# Side-chain replacements in a minibinder against glucose 1-dehydrogenase

The target is a glucose 1-dehydrogenase from the Terrabacteria group, and the binder is a helical protein of 63 residues. All structures and outcomes here are computed predictions of binding, scored from a modelled interface and not measured.

Target sequence: MSVKYGLDGQVAVVTGAANGFGLAVATRLADESAKLVLVDRDEQALKAAAEKLGGLAVVADVSQESEVDGYVAAAVEAHGRIDLFFNNAGIEGRMAPMTELSVADFDRVWAVNARGVFMGLRAVLKVMKPQGSGVIVNTASMAAIKGAATFSPYIASKHAVLGLTKSAALEAAPYGIRVNCVAPGHIDTRMARDLTAQIDPADPDGVFRAVSESVPYGKRYGTAAEVANLVMWLLSDESEYVSGALHLIDGGLNAG

Starting design: GLRQRLNDLEFVLFVAFERGVNLVDDMEANGLEDDPDAKERLEGNMEATRQAIRQIAEVEAQM

Predicted complex (target, then binder):
Amino acid sequence: MSVKYGLDGQVAVVTGAANGFGLAVATRLADESAKLVLVDRDEQALKAAAEKLGGLAVVADVSQESEVDGYVAAAVEAHGRIDLFFNNAGIEGRMAPMTELSVADFDRVWAVNARGVFMGLRAVLKVMKPQGSGVIVNTASMAAIKGAATFSPYIASKHAVLGLTKSAALEAAPYGIRVNCVAPGHIDTRMARDLTAQIDPADPDGVFRAVSESVPYGKRYGTAAEVANLVMWLLSDESEYVSGALHLIDGGLNAG
Amino acid sequence: GLRQRLNDLEFVLFVAFERGVNLVDDMEANGLEDDPDAKERLEGNMEATRQAIRQIAEVEAQM
Repeated sequence: MSVKYGLDGQVAVVTGAANGFGLAVATRLADESAKLVLVDRDEQALKAAAEKLGGLAVVADVSQESEVDGYVAAAVEAHGRIDLFFNNAGIEGRMAPMTELSVADFDRVWAVNARGVFMGLRAVLKVMKPQGSGVIVNTASMAAIKGAATFSPYIASKHAVLGLTKSAALEAAPYGIRVNCVAPGHIDTRMARDLTAQIDPADPDGVFRAVSESVPYGKRYGTAAEVANLVMWLLSDESEYVSGALHLIDGGLNAG
Repeated sequence: GLRQRLNDLEFVLFVAFERGVNLVDDMEANGLEDDPDAKERLEGNMEATRQAIRQIAEVEAQM
């Protein structure tokens, strides 16, 4: 049974809400009777999520400035405020050595993972500043603090999310607003299991286990619910003095 | 040393797998399981994952 933080009646905007971490957090917020504004570009999945959880479904591509302004305007029109923001939408991009990537390959990832996060922060902070209150969590990654060959646009974009988190936290602090980001490790989802089965159809359990062998805490994946537990704590008053930081939830994967 | 190479490979594994999971999710959500470009991107991520697993095992055998 999940910890309750007393978030009933609070207005929460969640991007990337149709699946994954976004859906897990939205589910926890619904369990707390928050007023949900669910944002995703996948219209069918988003409407199914909104039907199940309650709330306002807003179809939006976060790489488009007018659509970001639109989902914030929709939240304000419906509820007059925004109390909580989970800024979670992201994409993977093309894998290749940097010398083989086009500027368009870079721009596509940047537009969603960096500019989309910036535009969401900007639009939501314009609402939260006159309120004198608000809590924001951005989805980063371990890619925000480490590099790897062939993933440069993704790595750069997640470093940008950490930078934006720090800058927004400092600017927002005088207005009673906190801004943090989360960096999940390996998370056990149906999609992770589908991927391992495609990697080696003869031994999907072996691949699944091989991926988790690097995780110090129990040599296991975390769960979407475990990630949501951290996000919910960060959105709550129990983390009042926590702002401007990257919060790893990775079973110790990054500690070595 | 071997410890640093292991740490580097584990991060490569993490990124390749994270992106592969997100791609499988996006392909299912948007009906792209048969799209040639999406399938090629997924195969690239799967091969990167297989290579990282093999290389980790090779490094660990030397430790």

The binder's first helix makes most of the contacts. Its F11 lies against target M142, A143, I155 and the K146–A148 loop, while its F14 and F17 sit on either side of target H186. Binder E18 hydrogen-bonds to target S141 and Y154, and binder R19 reaches the loop around target E92. The second helix touches target M95, L195, Q198, I199 and A210.

## F17L/G20V/D26N

With F17L/G20V/D26N, predicted affinity decreases, and the model cannot place the binder reliably. In the starting design, binder F17 rests against target H186, A192, L195, T196, V211 and Y221, binder G20 grazes target L195, and binder D26 lies near the like-charged target E92. Leucine may underfill the ring's site, or valine may crowd the glycine's, but the effects cannot be separated.

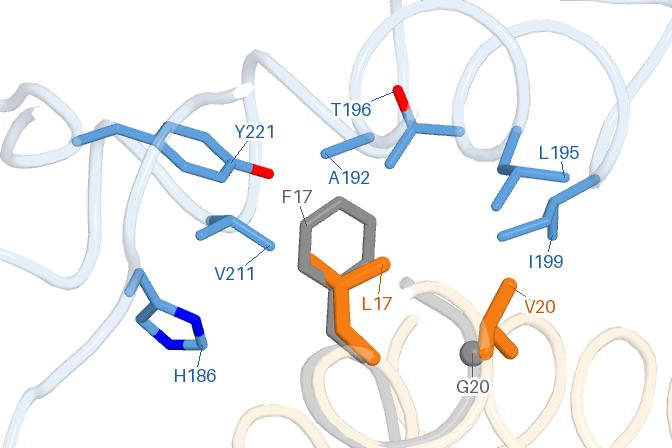
F17L and G20V near target H186, L195 and Y221, with old side chains gray, new ones orange and target residues blue. Only one of the repeated predictions is pictured each time, with dashes for its possible hydrogen bonds; some don't hold up in repeat predictions, and the text doesn't count them.

## F14M

F14M is expected to hurt considerably, and its pose is uncertain. Binder F14 fits against target M142, P184, G185, H186 and L253. Methionine is also hydrophobic, so the loss suggests that this site needs the shape of a flat, rigid ring.

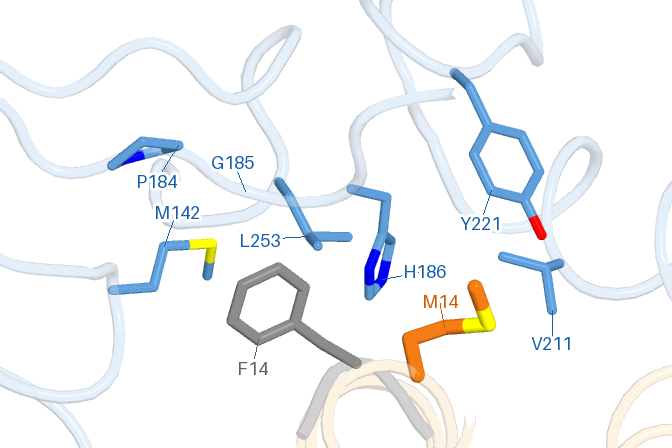
F14M beside target M142, P184, H186 and L253.

## F14Y/R19E/D26P

F14Y/R19E/D26P is far inferior by the score and yields no dependable pose. Tyrosine adds a hydroxyl to the largely nonpolar site of binder F14, glutamate brings negative charge toward target E92, and proline can disrupt the first helix. Any of these could be responsible.

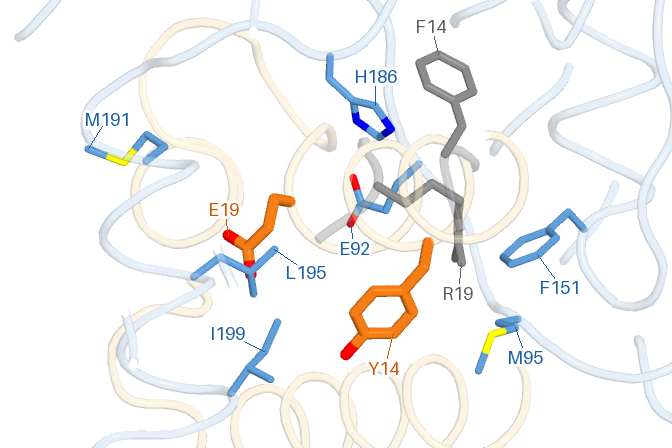
F14Y and R19E, laid onto the earlier pose, with target E92, F151 and H186.

## L23V

Predicted affinity decreases with L23V, and the binder's placement becomes doubtful. Binder L23 touches only target E92, so the contacts explain little. Valine's shorter reach or weaker helix preference may matter.

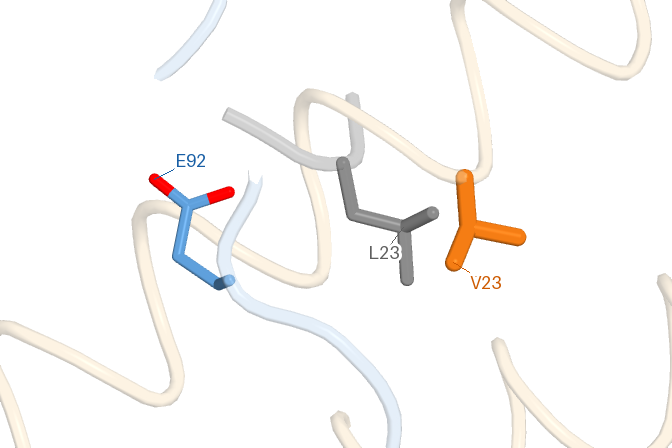
L23V next to target E92.

## R19Q

R19Q greatly increases predicted affinity. Binder R19 hydrogen-bonds to the backbone of target E92 and G93 and lies against target E92, M95, F151 and Y154. Glutamine keeps the G93 bond and the packing on E92, F151 and Y154, giving up the rest. A shorter, neutral hydrogen-bond donor may fit this loop more easily, although the contacts alone do not account for so large a gain. This design becomes the running best.

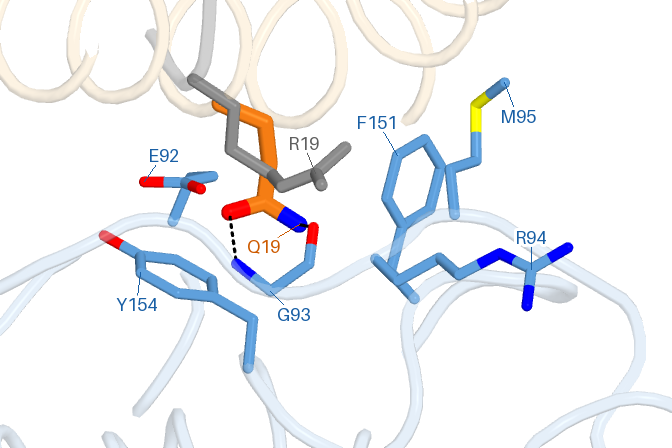
R19Q among target E92, G93, M95, F151 and Y154.

## V21A

V21A is expected to hurt badly, and no trustworthy pose emerges. Binder V21 covers target M191 and A192. Alanine's lone methyl group is probably too small to bury this hydrophobic patch.

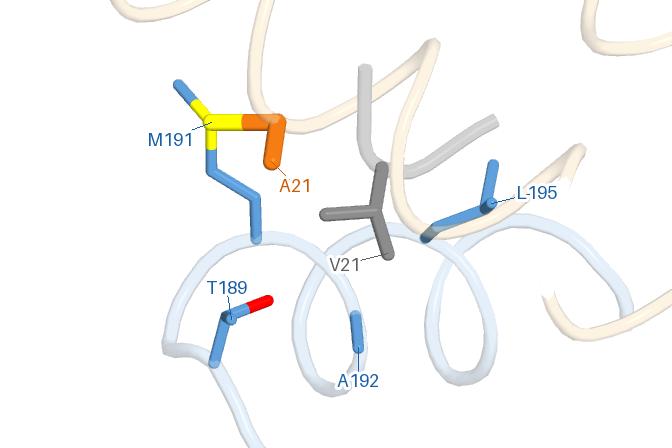
V21A facing target M191 and A192.

## N22L

By the score, N22L is superior to the running best. Binder N22 touches only target E92, whereas leucine also reaches target I91 and Y154, whose nonpolar surfaces plausibly suit it better than an amide. The gain comes even though binder Q19 loses its packing on target E92 and F151, and binder D25 parts from target M191. N22L is carried forward with R19Q.

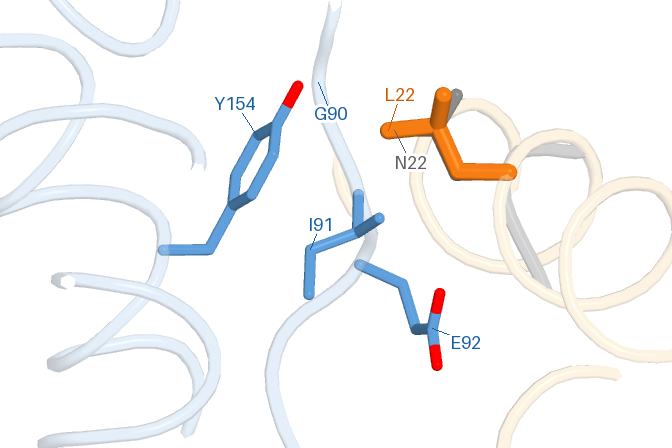
N22L with target I91, E92 and Y154.

## A48K

Predicted affinity falls sharply with A48K, and the modelled complex is unreliable. Binder A48, on the second helix, sits against target M95. A long, charged side chain probably finds neither room nor a polar partner there.

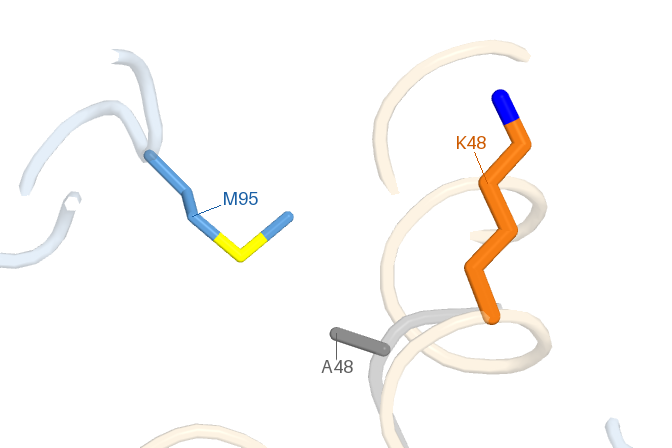
A48K, laid onto the earlier pose, beside target M95.

## V21M

V21M leaves predicted affinity essentially unchanged. Methionine covers target M191 and A192 as valine does, while binder Q19 shifts its packing from target G93 to E92 and F151. Taken with V21A, this suggests that the position needs some hydrophobic bulk but gains nothing from extra length. The running best keeps valine.

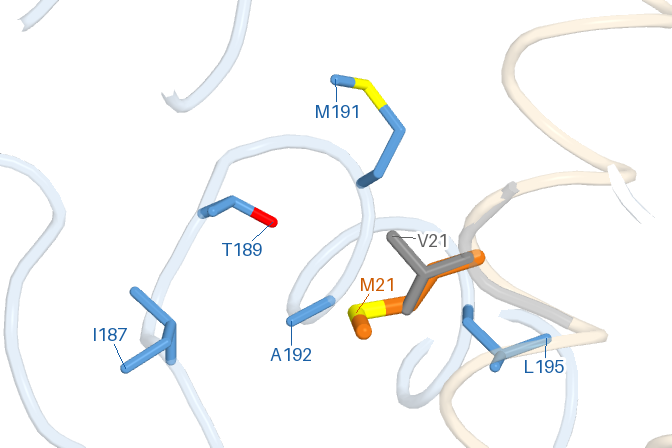
V21M near target T189, M191 and A192.

## D26P/A29P/N30K

D26P/A29P/N30K is expected to hurt severely, and the model settles on no convincing pose. In the running best, binder D26 forms salt bridges with target R41 and R108, binder A29 touches target D42, and binder N30 only brushes target R41. Losing the aspartate's charge and distorting the helix with prolines are both plausible causes, but neither is isolated.

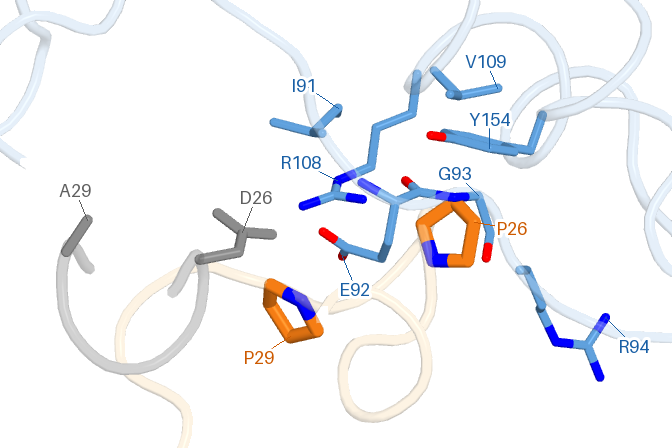
D26P and A29P, laid onto the earlier pose, with target E92, R94 and R108.

## R41K

R41K, a replacement on the binder's second helix, scores about level with the running best. Binder R41 forms a salt bridge with target E92 but also sits close to the positive target R108. Lysine does neither and makes only marginal contact with target R94, so the lost attraction and relieved repulsion may cancel. Arginine stays.

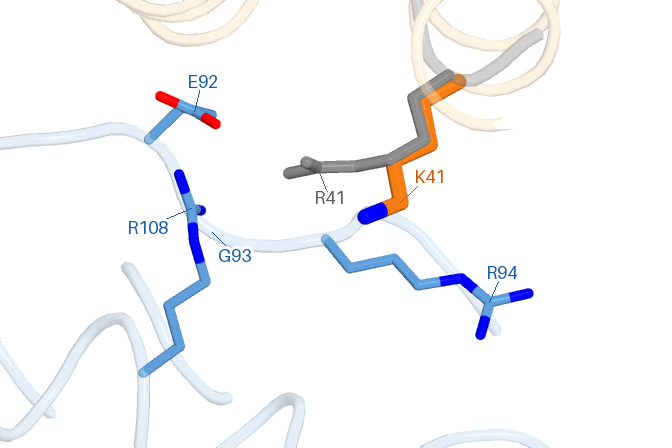
Binder R41K near target E92, R94 and R108.

## E10Y/D25E/M46K

Predicted affinity increases with E10Y/D25E/M46K. Binder Y10 keeps the glutamate's contact with target S214 and extends to target L253. Binder E25 trades the aspartate's hydrogen bond to target N19 for packing on target M191. Binder K46 gives up the methionine's contact with target L195, stays against target Q198 and I199, and adds a hydrogen bond to Q198. Binder Q19 also regains its packing on target E92 and F151.

Wider nonpolar coverage and the lysine's hydrogen bond could each contribute, so no single replacement can be credited. All three join the running best.

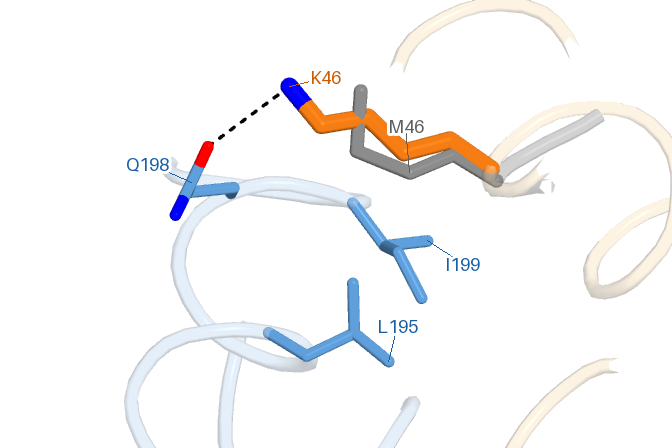
M46K beside target L195, Q198 and I199.

## A29T

A29T makes no appreciable difference to the score. Threonine touches target D42 just as alanine does, and its extra bulk finds no new partner. It is not carried forward.

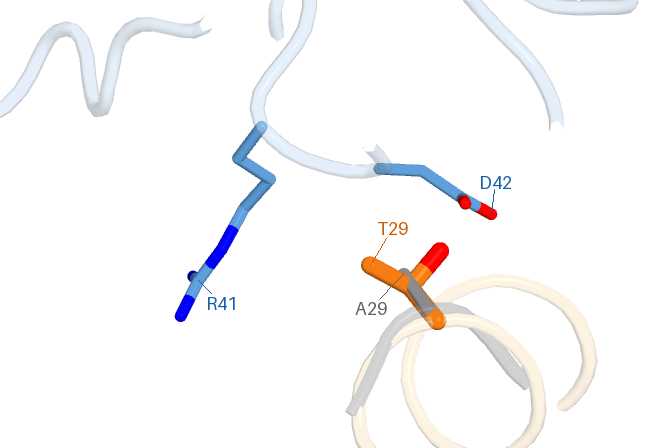
A29T near target R41 and D42.

## F11V/Q19L/V21A

The design with F11V/Q19L/V21A is far inferior by the score. Binder F11 spans target M142, A143 and K146–A148, of which valine reaches only K146. Leucine at binder position 19 packs much as glutamine does but cannot donate the hydrogen bond to target G93. Alanine at binder position 21 holds target M191 but loses A192. V21A alone is already expected to hurt badly, so the share of the other replacements is unknown.

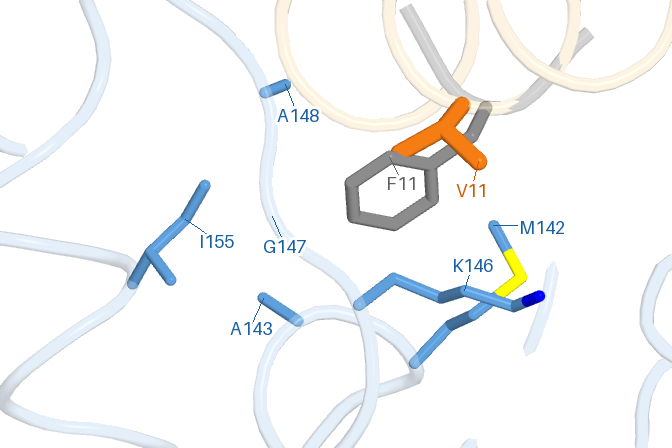
F11V with target M142, A143, K146, G147 and A148.

## F11E

F11E causes a large decrease in predicted affinity. Glutamate forms a salt bridge with target K146 but abandons the ring's contacts with target M142, A143, G147 and A148. Elsewhere, binder V15 picks up target A148 and I155, while binder Y10 loses target L253 and binder D37 loses its salt bridge with target R94. The new charge pair apparently cannot make up for the surface that phenylalanine buries.

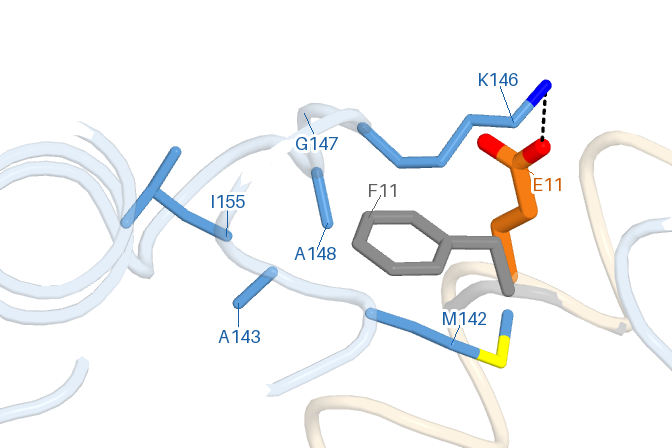
F11E with target M142, K146, A148 and I155.

## A29S

With A29S, predicted affinity holds about steady. Serine adds a hydrogen bond to target D42, but that bond may merely replace one to water. Alanine, threonine and serine score alike here, and the running best retains alanine.

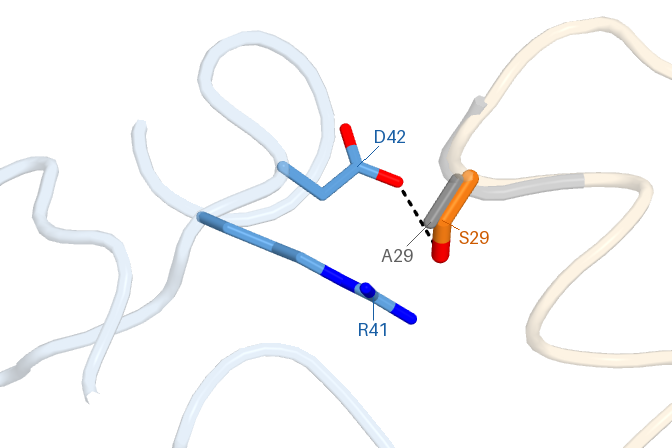
A29S near target R41 and D42.

## V21H/K46S/R50Q

V21H/K46S/R50Q is expected to hurt. Binder H21 hydrogen-bonds to target T189 and still touches target M191, but loses target A192. Binder S46 keeps target I199 while giving up both packing and hydrogen bonding with target Q198. Binder Q50 preserves the arginine's packing and backbone hydrogen bond at target I199. The losses at positions 21 and 46 are the likelier causes, though no replacement is tested alone.

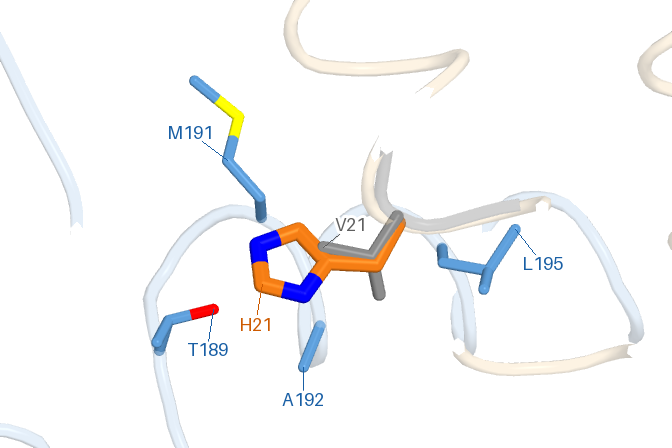
V21H among target T189, M191 and A192.

## The resulting design

The best design overall carries E10Y/R19Q/N22L/D25E/M46K. It is far superior to the starting design by the score, and its interface is predicted with confidence.

Final sequence: GLRQRLNDLYFVLFVAFEQGVLLVEDMEANGLEDDPDAKERLEGNKEATRQAIRQIAEVEAQM

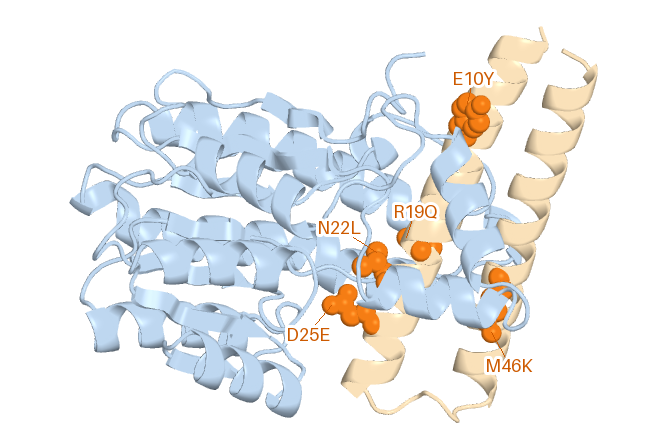
The final complex, with the target pale blue, the binder pale orange and side chains that differ from the start as orange spheres.

## What the target wants from a binder

The predictions favor an aromatic face on the binder's first helix, with F11 against target M142 and K146–A148, F14 against target H186 and L253, and F17 against target L195, V211 and Y221. Single replacements support the first two, while the evidence for F17 comes from a combined change. Binder E18 hydrogen-bonds to target S141 and Y154 but is never varied.

Near the target's I91–M95 loop, the predictions favor glutamine over arginine at binder position 19, leucine at 22 and 23, and a small alanine at 48. Binder position 21 calls for a hydrophobic side chain, valine or methionine, over target M191 and A192. Binder Y10, E25 and K46 are favored as a set, and binder D26 pairs with target R41 and R108, though its own contribution is not isolated. Binder position 29 tolerates small side chains, and position 41 accepts arginine or lysine.

The predictions argue against shrinking binder V21 or L23, exchanging the F14 ring for a flexible chain, and placing charge at binder position 11 or 48. Designs with proline in the first helix also score poorly, though always alongside other replacements. In these models, an added hydrogen bond or salt bridge does not offset the loss of close nonpolar packing.